Client: The target is a GNAT family acetyltransferase from Sulfobacillus, possibly a single domain of it: MIIKEVCTPGEWQLFRELLEEYASTLDFSLEFQNFSTEITNLSCMYGRPYGVAILALENTAALGCVAYRQRAPKTCEMKRLFVRPAYRQQGVARQLISRMMTIAKNDGYNVMRLDTVPSMTAAIHLYLSLGFHDIPAYYSNPVFGARFMEITLNHQKHDG

The starting design is a 64-residue minibinder: MSFLQRFLEKYKDKVSSRKELVDAFLEFEEEEIVDNVNDIVVVLKAVNAGDPKEAIKEVEKKAQ

Predicted structure:
């Protein structure tokens, strides 16, 4: 398995396909986040310099993805963590998150935020185990019991 | 006034670069406690298309 930053049109297409699959597995609509606008503008939203997307790949098959986007000059938001069902329970999500945290830290971000929903039990346990903690909501999420979390990536000012 | 119109009223004369425009918009979202995907896409597309002066004009057009 390799983890690779999304850069090419083909890689953006794989990312889109994973997100369409993700949306199809949910028992609620992502349209409260304007998903229809997001899915047609992925490279704009999650491409450099204001975002990053990564894929987990094995023999050209996409296993999963995650992205971040800038939320403030030193704060990013991790979004769209998805691992295909066939590849779950193999540490793929942990590797994707750990790599994204490293990328965001190297890009100069001090804080990574996320939101999640109560039904995402495995993801919540993983976030807690990595050191994420609950914070106040930073936007209106209509899903009952939605949680907002963050982790500090860099405790010192970056000099250059 | 729309969210974009309120943003422009506060910031359009205070930004001189593409990065400043994006940073100001995200700061405005933080102050307003919102996540406005439609509007951030407008801003990001505008800054990718040209210099900050043209980007502001594109955002103004979309705000109407």
């Amino acid at each position: 398995m390799i983890i690779k930053e999304v850069c090419t049109p083909g890689e953006w297409q794989l990312f889109r396909e994973l997100l369409e699959e993700y949306a199809s597995t949910l028992d609620f609509s992502l349209e409260f986040q304007n998903f229809s606008t997001e899915i047609t503008n992925l490279s704009c939203m999650y491409g450099r310099p204001y975002g990053v997307a990564i894929l987990a790949l094995e023999n050209t098959a996409a296993l999963g993805c995650v992205a971040y986007r800038q939320r403030a000059p030193k704060t990013c938001e991790m979004k769209r963590l998805f691992v295909r069902p066939a590849y779950r329970q193999q540490g793929v999500a942990r590797q994707l998150i750990s790599r994204m945290m490293t990328i965001a830290k190297n890009d100069g971000y001090n804080v990574m935020r996320l939101d999640t929903v109560p039904s995402m039990t495995a993801a919540i346990h993983l976030y807690l185990s990595l050191g994420f903690h609950d914070i106040p909501a930073y936007y209106s999420n209509p899903v009952f019991g939605a949680r907002f979390m963050e982790i500090t990536l860099n405790h010192q000012k970056h000099d250059g | 006034m729309s969210f974009l119109q309120r943003f422009l009223e506060k910031y359009k004369d205070k930004v001189s670069s593409r990065k400043e425009l994006v940073d100001a918009f995200l700061e405005f979202e933080e102050e307003e406690i919102v996540d406005n995907v439609n509007d951030i896409v407008v801003v990001l597309k505008a800054v990718n298309a040209g210099d900050p002066k043209e980007a502001i004009k594109e955002v103004e057009k979309k705000a109407q």

Where does it sit?

Consultant: Binder helix 2 lies against target Q70 and R71, and the following loop reaches target R69 and Y139. Helix 3 covers the target surface around T37, N41, M45 and Y50. The structures and binding effects are all model predictions, so experiments might show something different.

Client: What does L26I do in the opening round?

Consultant: Binder L26, in helix 2, rests against target Q70 and R71. The mutation is predicted to be very harmful, and no reliable binding pose emerges. Isoleucine branches closer to the backbone, which may suit this spot poorly.

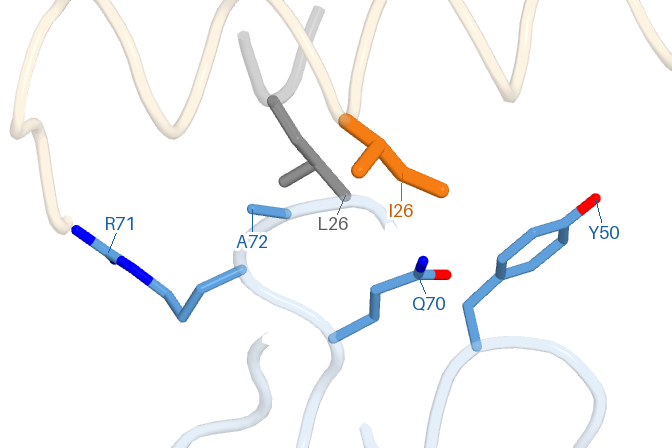
L26I by target Q70 and R71, with the old side chain gray, the new one orange and target residues blue. Each close-up shows one of several predicted models, with close polar atoms joined by dashes; a bond that most other predictions lack is treated as absent in the text.

Client: And V22Y/N48L?

Consultant: Binder V22 in helix 2 touches target Y50, while N48 in helix 3 has no lasting partner. Predicted affinity increases, making this the parent sequence. Both new residues and binder V47 now contact target Y50. They probably enclose its ring better, though neither mutation can take sole credit.

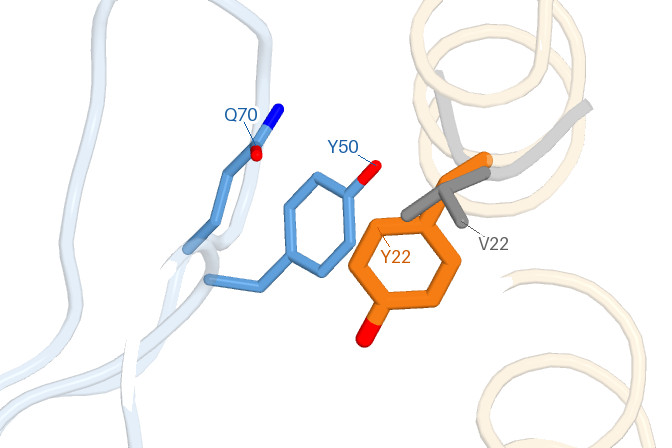
V22Y beside target Y50 and Q70.

Client: What about I33G, in the loop?

Consultant: Binder I33 leans on target Y139. The variant outperforms in silico and is carried forward. G33 trades that contact for a hydrogen bond between its backbone and that of target S140, perhaps because glycine lets the loop adopt otherwise strained angles.

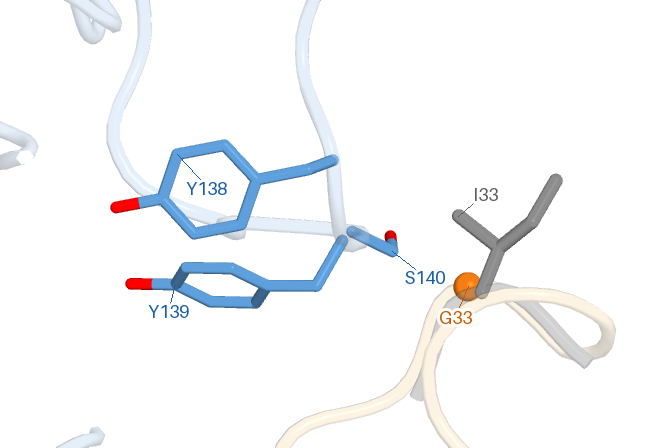
I33G near target Y138, Y139 and S140.

Client: How does Y22I fare?

Consultant: Binder Y22 lies against target Y50. The predicted effect is strongly negative, and the binder cannot be placed with confidence. Losing aromatic packing may contribute, but the similar valine was tolerated here, so the size of the drop is unexplained.

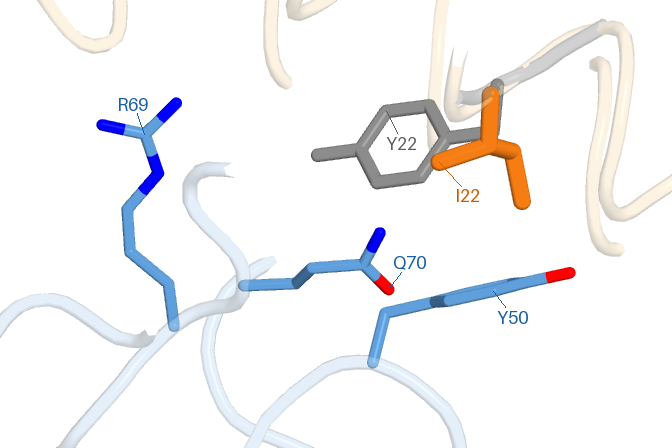
Y22I laid onto the earlier pose, near target Y50, R69 and Q70.

Client: What happens with V34R?

Consultant: Binder V34, in the loop, hydrogen-bonds through its backbone to target R71. The mutation is predicted to be helpful and joins the parent sequence. R34 keeps that bond, and binder L48 picks up target P49. The arginine side chain finds no partner, so the contacts do not clearly explain the gain.

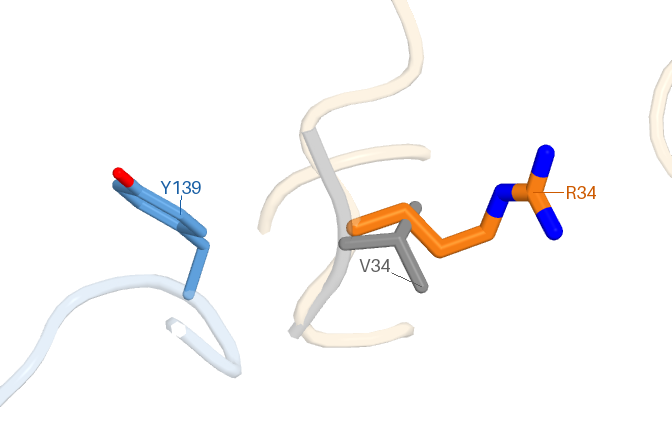
V34R beside target Y139.

Client: And V37T/L48V, both in helix 3?

Consultant: Binder V37 nestles among target N34, T37, E38 and M45, while L48 touches target P49 and Y50. This pair underperforms in silico. The threonine adds a hydrogen bond to the target Q33 backbone, but binder V48 loses its contacts and V47 leaves target Y50. Uncovering that ring is a plausible cost.

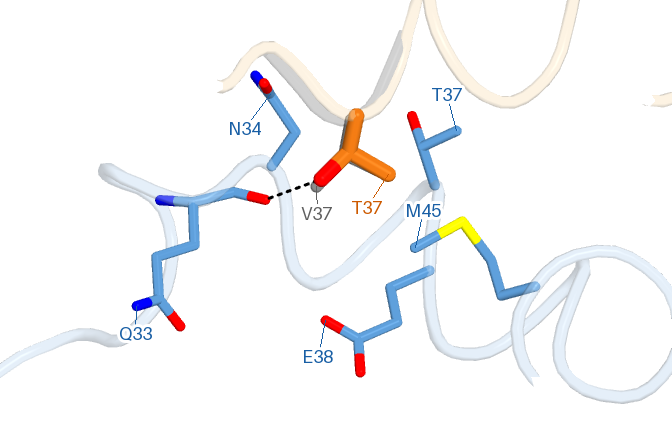
V37T among target Q33, N34, T37, E38 and M45.

Client: What does the charge reversal D35K do?

Consultant: Binder loop residue D35 forms salt bridges with target R69 and R71, touches Y139 and sits near E77. Predicted affinity decreases sharply. K35 retains only target Y139, and binder R34 loses its backbone bond. A positive charge probably fits badly beside these arginines.

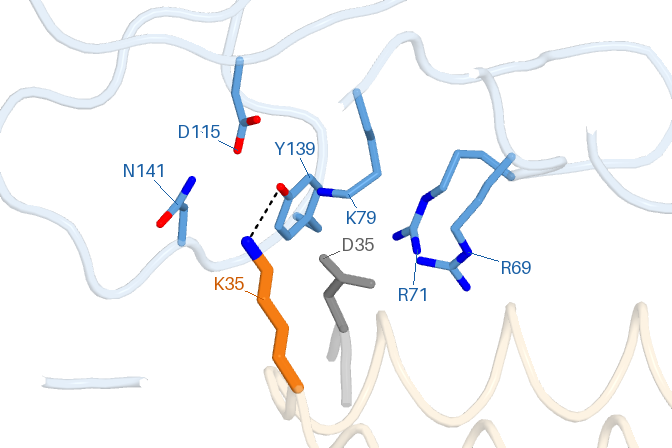
D35K near target R69, R71 and Y139.

Client: How about Y22N/D35E?

Consultant: Binder Y22 covers target Y50, and D35 pairs with the target arginines. Together the mutations are predicted to be very harmful. N22 still touches target Y50 and bonds to Q70, but E35 makes only a backbone bond to target N34. Binder E29 takes over the arginines, while D23 and E30 lose their partners. Glutamate's extra length may disturb the fit, although the asparagine could also be responsible.

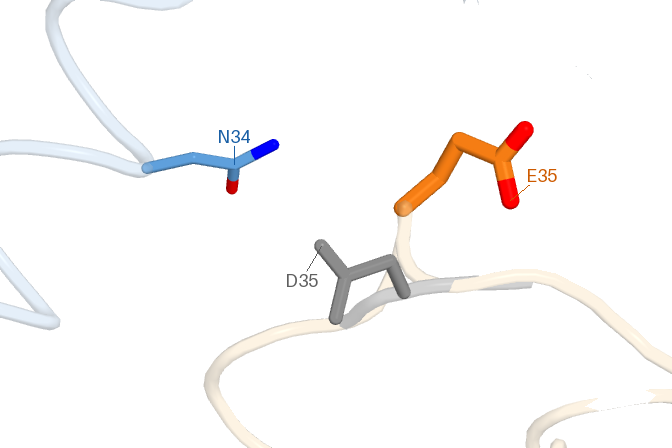
D35E near target N34, with the old binder laid onto the new pose.

Client: What comes of E29S/V37F?

Consultant: Binder E29 in helix 2 only grazes target R69, and V37 sits between target N34, T37, E38 and M45. The predicted effect is negative. S29 has no stable contact, and F37 exchanges target N34 and T37 for Q33 and K79. Binder R34 loses its bond to target R71, suggesting that the bulky ring may displace the loop.

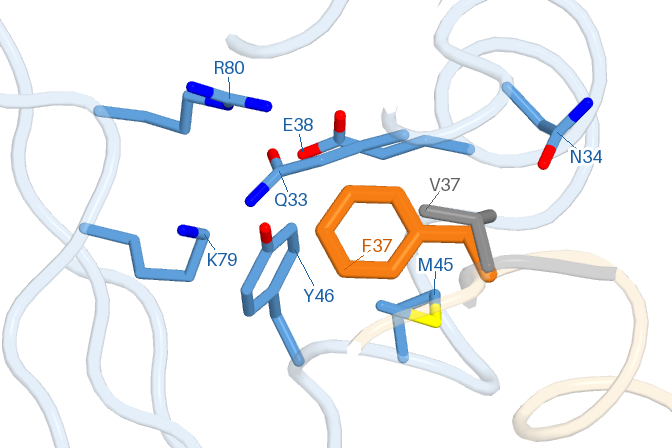
V37F among target Q33, E38, M45 and K79.

Client: And E30Y?

Consultant: Binder E30, in helix 2, forms a salt bridge with target R113. The mutation is predicted to be harmless, but with no gain it is not kept. Y30 rests on target Y138 instead, so aromatic packing may offset the lost charge pair.

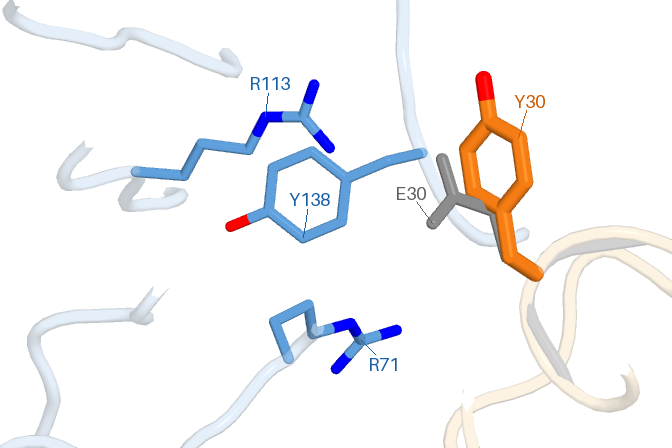
E30Y near target R71, R113 and Y138.

Client: How does the round with L26V/K45R go?

Consultant: Binder L26 contacts target Q70 and R71, and K45 in helix 3 hydrogen-bonds to target N41. The variant underperforms badly in silico. R45 keeps its bond and adds target C44, but V26 no longer reaches target Q70, and the links to target R113 and S140 disappear. Given L26I, valine is the likelier culprit, though it is not tested alone.

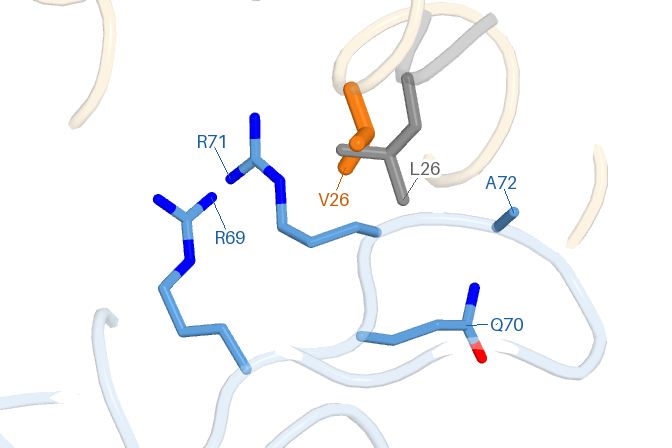
L26V beside target R69, Q70, R71 and A72.

Client: What about E29P/L44D?

Consultant: Binder E29 skims target R69, while L44 in helix 3 lies on target C44, M45 and Y50. Predicted affinity decreases steeply, leaving no trustworthy pose. Either change could be to blame, since proline disrupts helices and aspartate brings charge to a largely nonpolar patch.

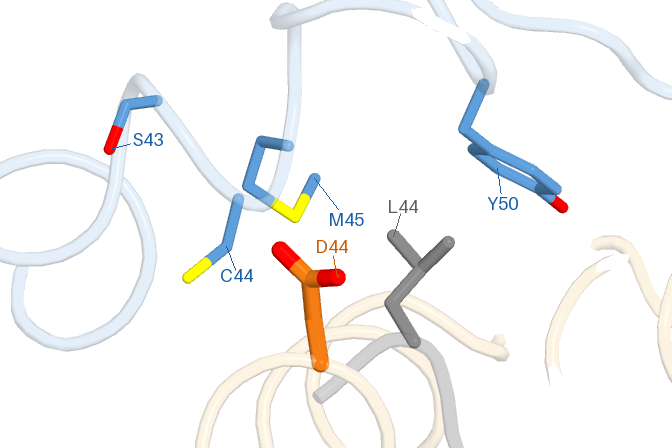
L44D near target C44, M45 and Y50.

Client: And E30W/L44F?

Consultant: Binder E30 pairs with target R113, and L44 occupies that same patch. The predicted effect is strongly negative. W30 lies against target R113 and Y138, but binder F44 and V41 lose target M45, V47 loses Y50, and G33 loses S140. Because tyrosine is tolerated at position 30, crowding by F44 seems the more probable cause.

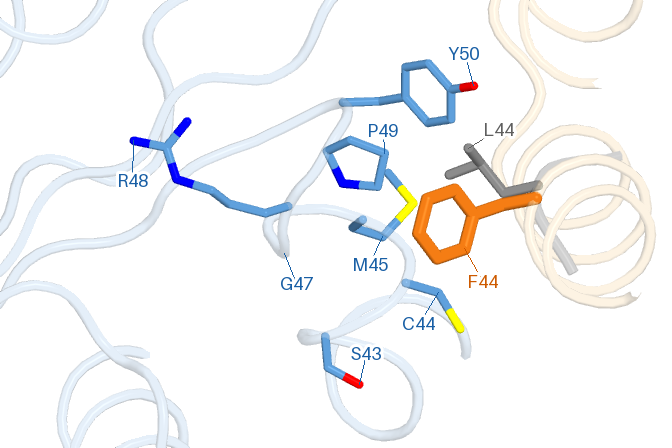
L44F beside target C44, M45, P49 and Y50.

Client: What does D23E/P52L give?

Consultant: Binder D23 in helix 2 hydrogen-bonds to target Q70 and touches P73, while P52 in helix 4 has no regular target contact. The pair is predicted to be helpful and enters the parent sequence. Neither position changes partners, though target C44 now meets binder K45 and L48 rather than L44, and L48 leaves target P49. Glutamate may reach more comfortably, or removing proline may steady helix 4, but the contacts cannot settle it.

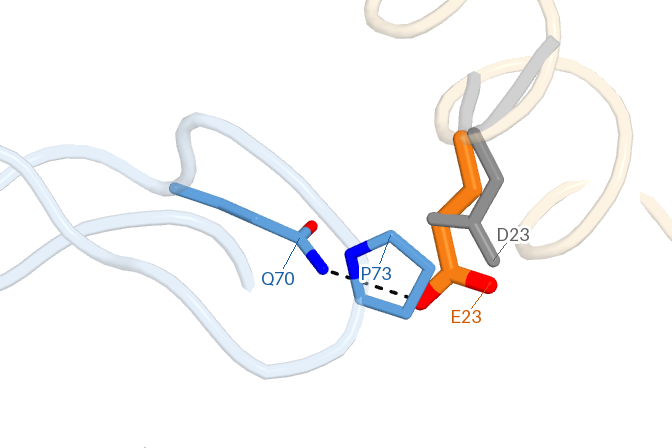
D23E beside target Q70 and P73.

Client: How about L44G?

Consultant: Binder L44 now rests on target M45 and Y50. Predicted affinity decreases. G44 merely brushes target C44, which binder L48 loses. Although binder I40 reaches target M45, glycine probably leaves a gap and may loosen the helix.

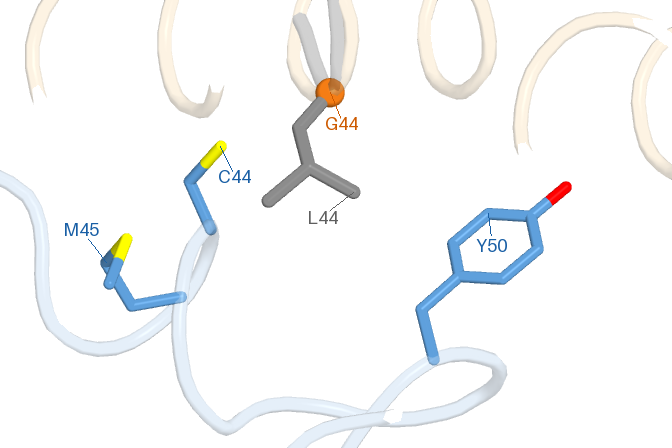
L44G near target C44, M45 and Y50.

Client: And S16K/V37I?

Consultant: Binder S16, in a loop, has no consistent target partner, and V37 touches target N34, T37, E38 and M45. The predicted effect is neutral, so the parent sequence stays. K16 remains unengaged and I37 keeps the same neighbours, suggesting room for one more carbon, though binder D35 loses some packing against target R71.

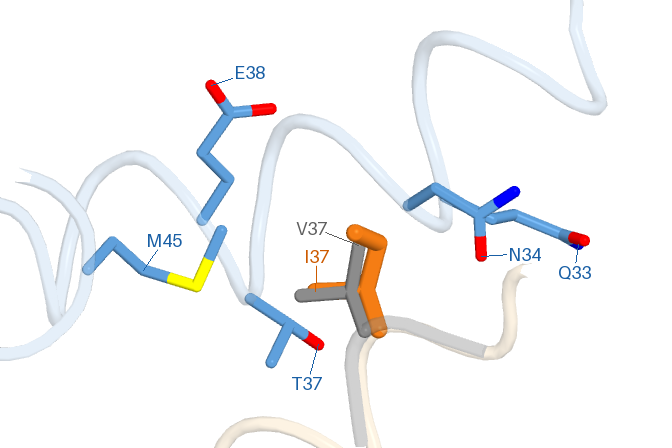
V37I among target N34, T37, E38 and M45.

Client: Which design is best overall?

Consultant: The one carrying V22Y/D23E/I33G/V34R/N48L/P52L. It far outperforms the start in silico and has a confidently predicted interface: MSFLQRFLEKYKDKVSSRKELYEAFLEFEEEEGRDNVNDIVVVLKAVLAGDLKEAIKEVEKKAQ

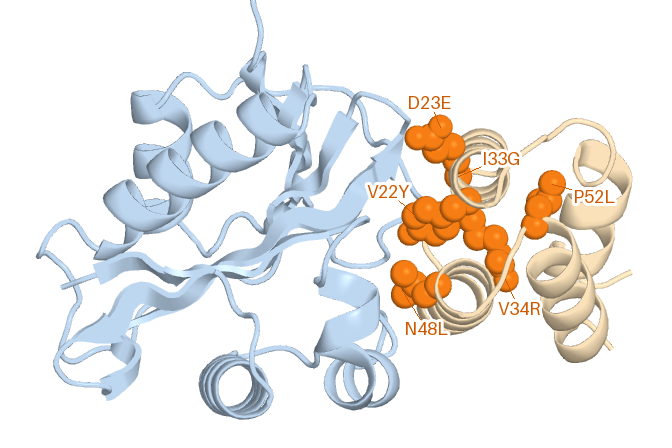
The final complex, with the target pale blue, the binder pale orange and side chains that differ from the start as orange spheres.

Client: So what does this target want from a binder?

Consultant: The predictions favor nonpolar cover for target Y50 from binder Y22, L44, V47 and L48, with valine or isoleucine at binder position 37 and V41 against target M45. Along target Q70 and R71, they favor leucine at binder position 26, supported by a hydrogen-bonding acid at 23.

In the binder loop, they favor glycine at 33 for the backbone bond to target S140, arginine at 34 for unclear reasons, and aspartate at 35 for target R69 and R71. Binder position 30 accepts glutamate or tyrosine.

They argue against isoleucine at 22 or 26, lysine at 35 and glycine at 44. Valine at 26, glutamate at 35, phenylalanine at 37 or 44, aspartate at 44 and a shorter side chain at 48 also look unfavorable, though that evidence comes only from paired mutations.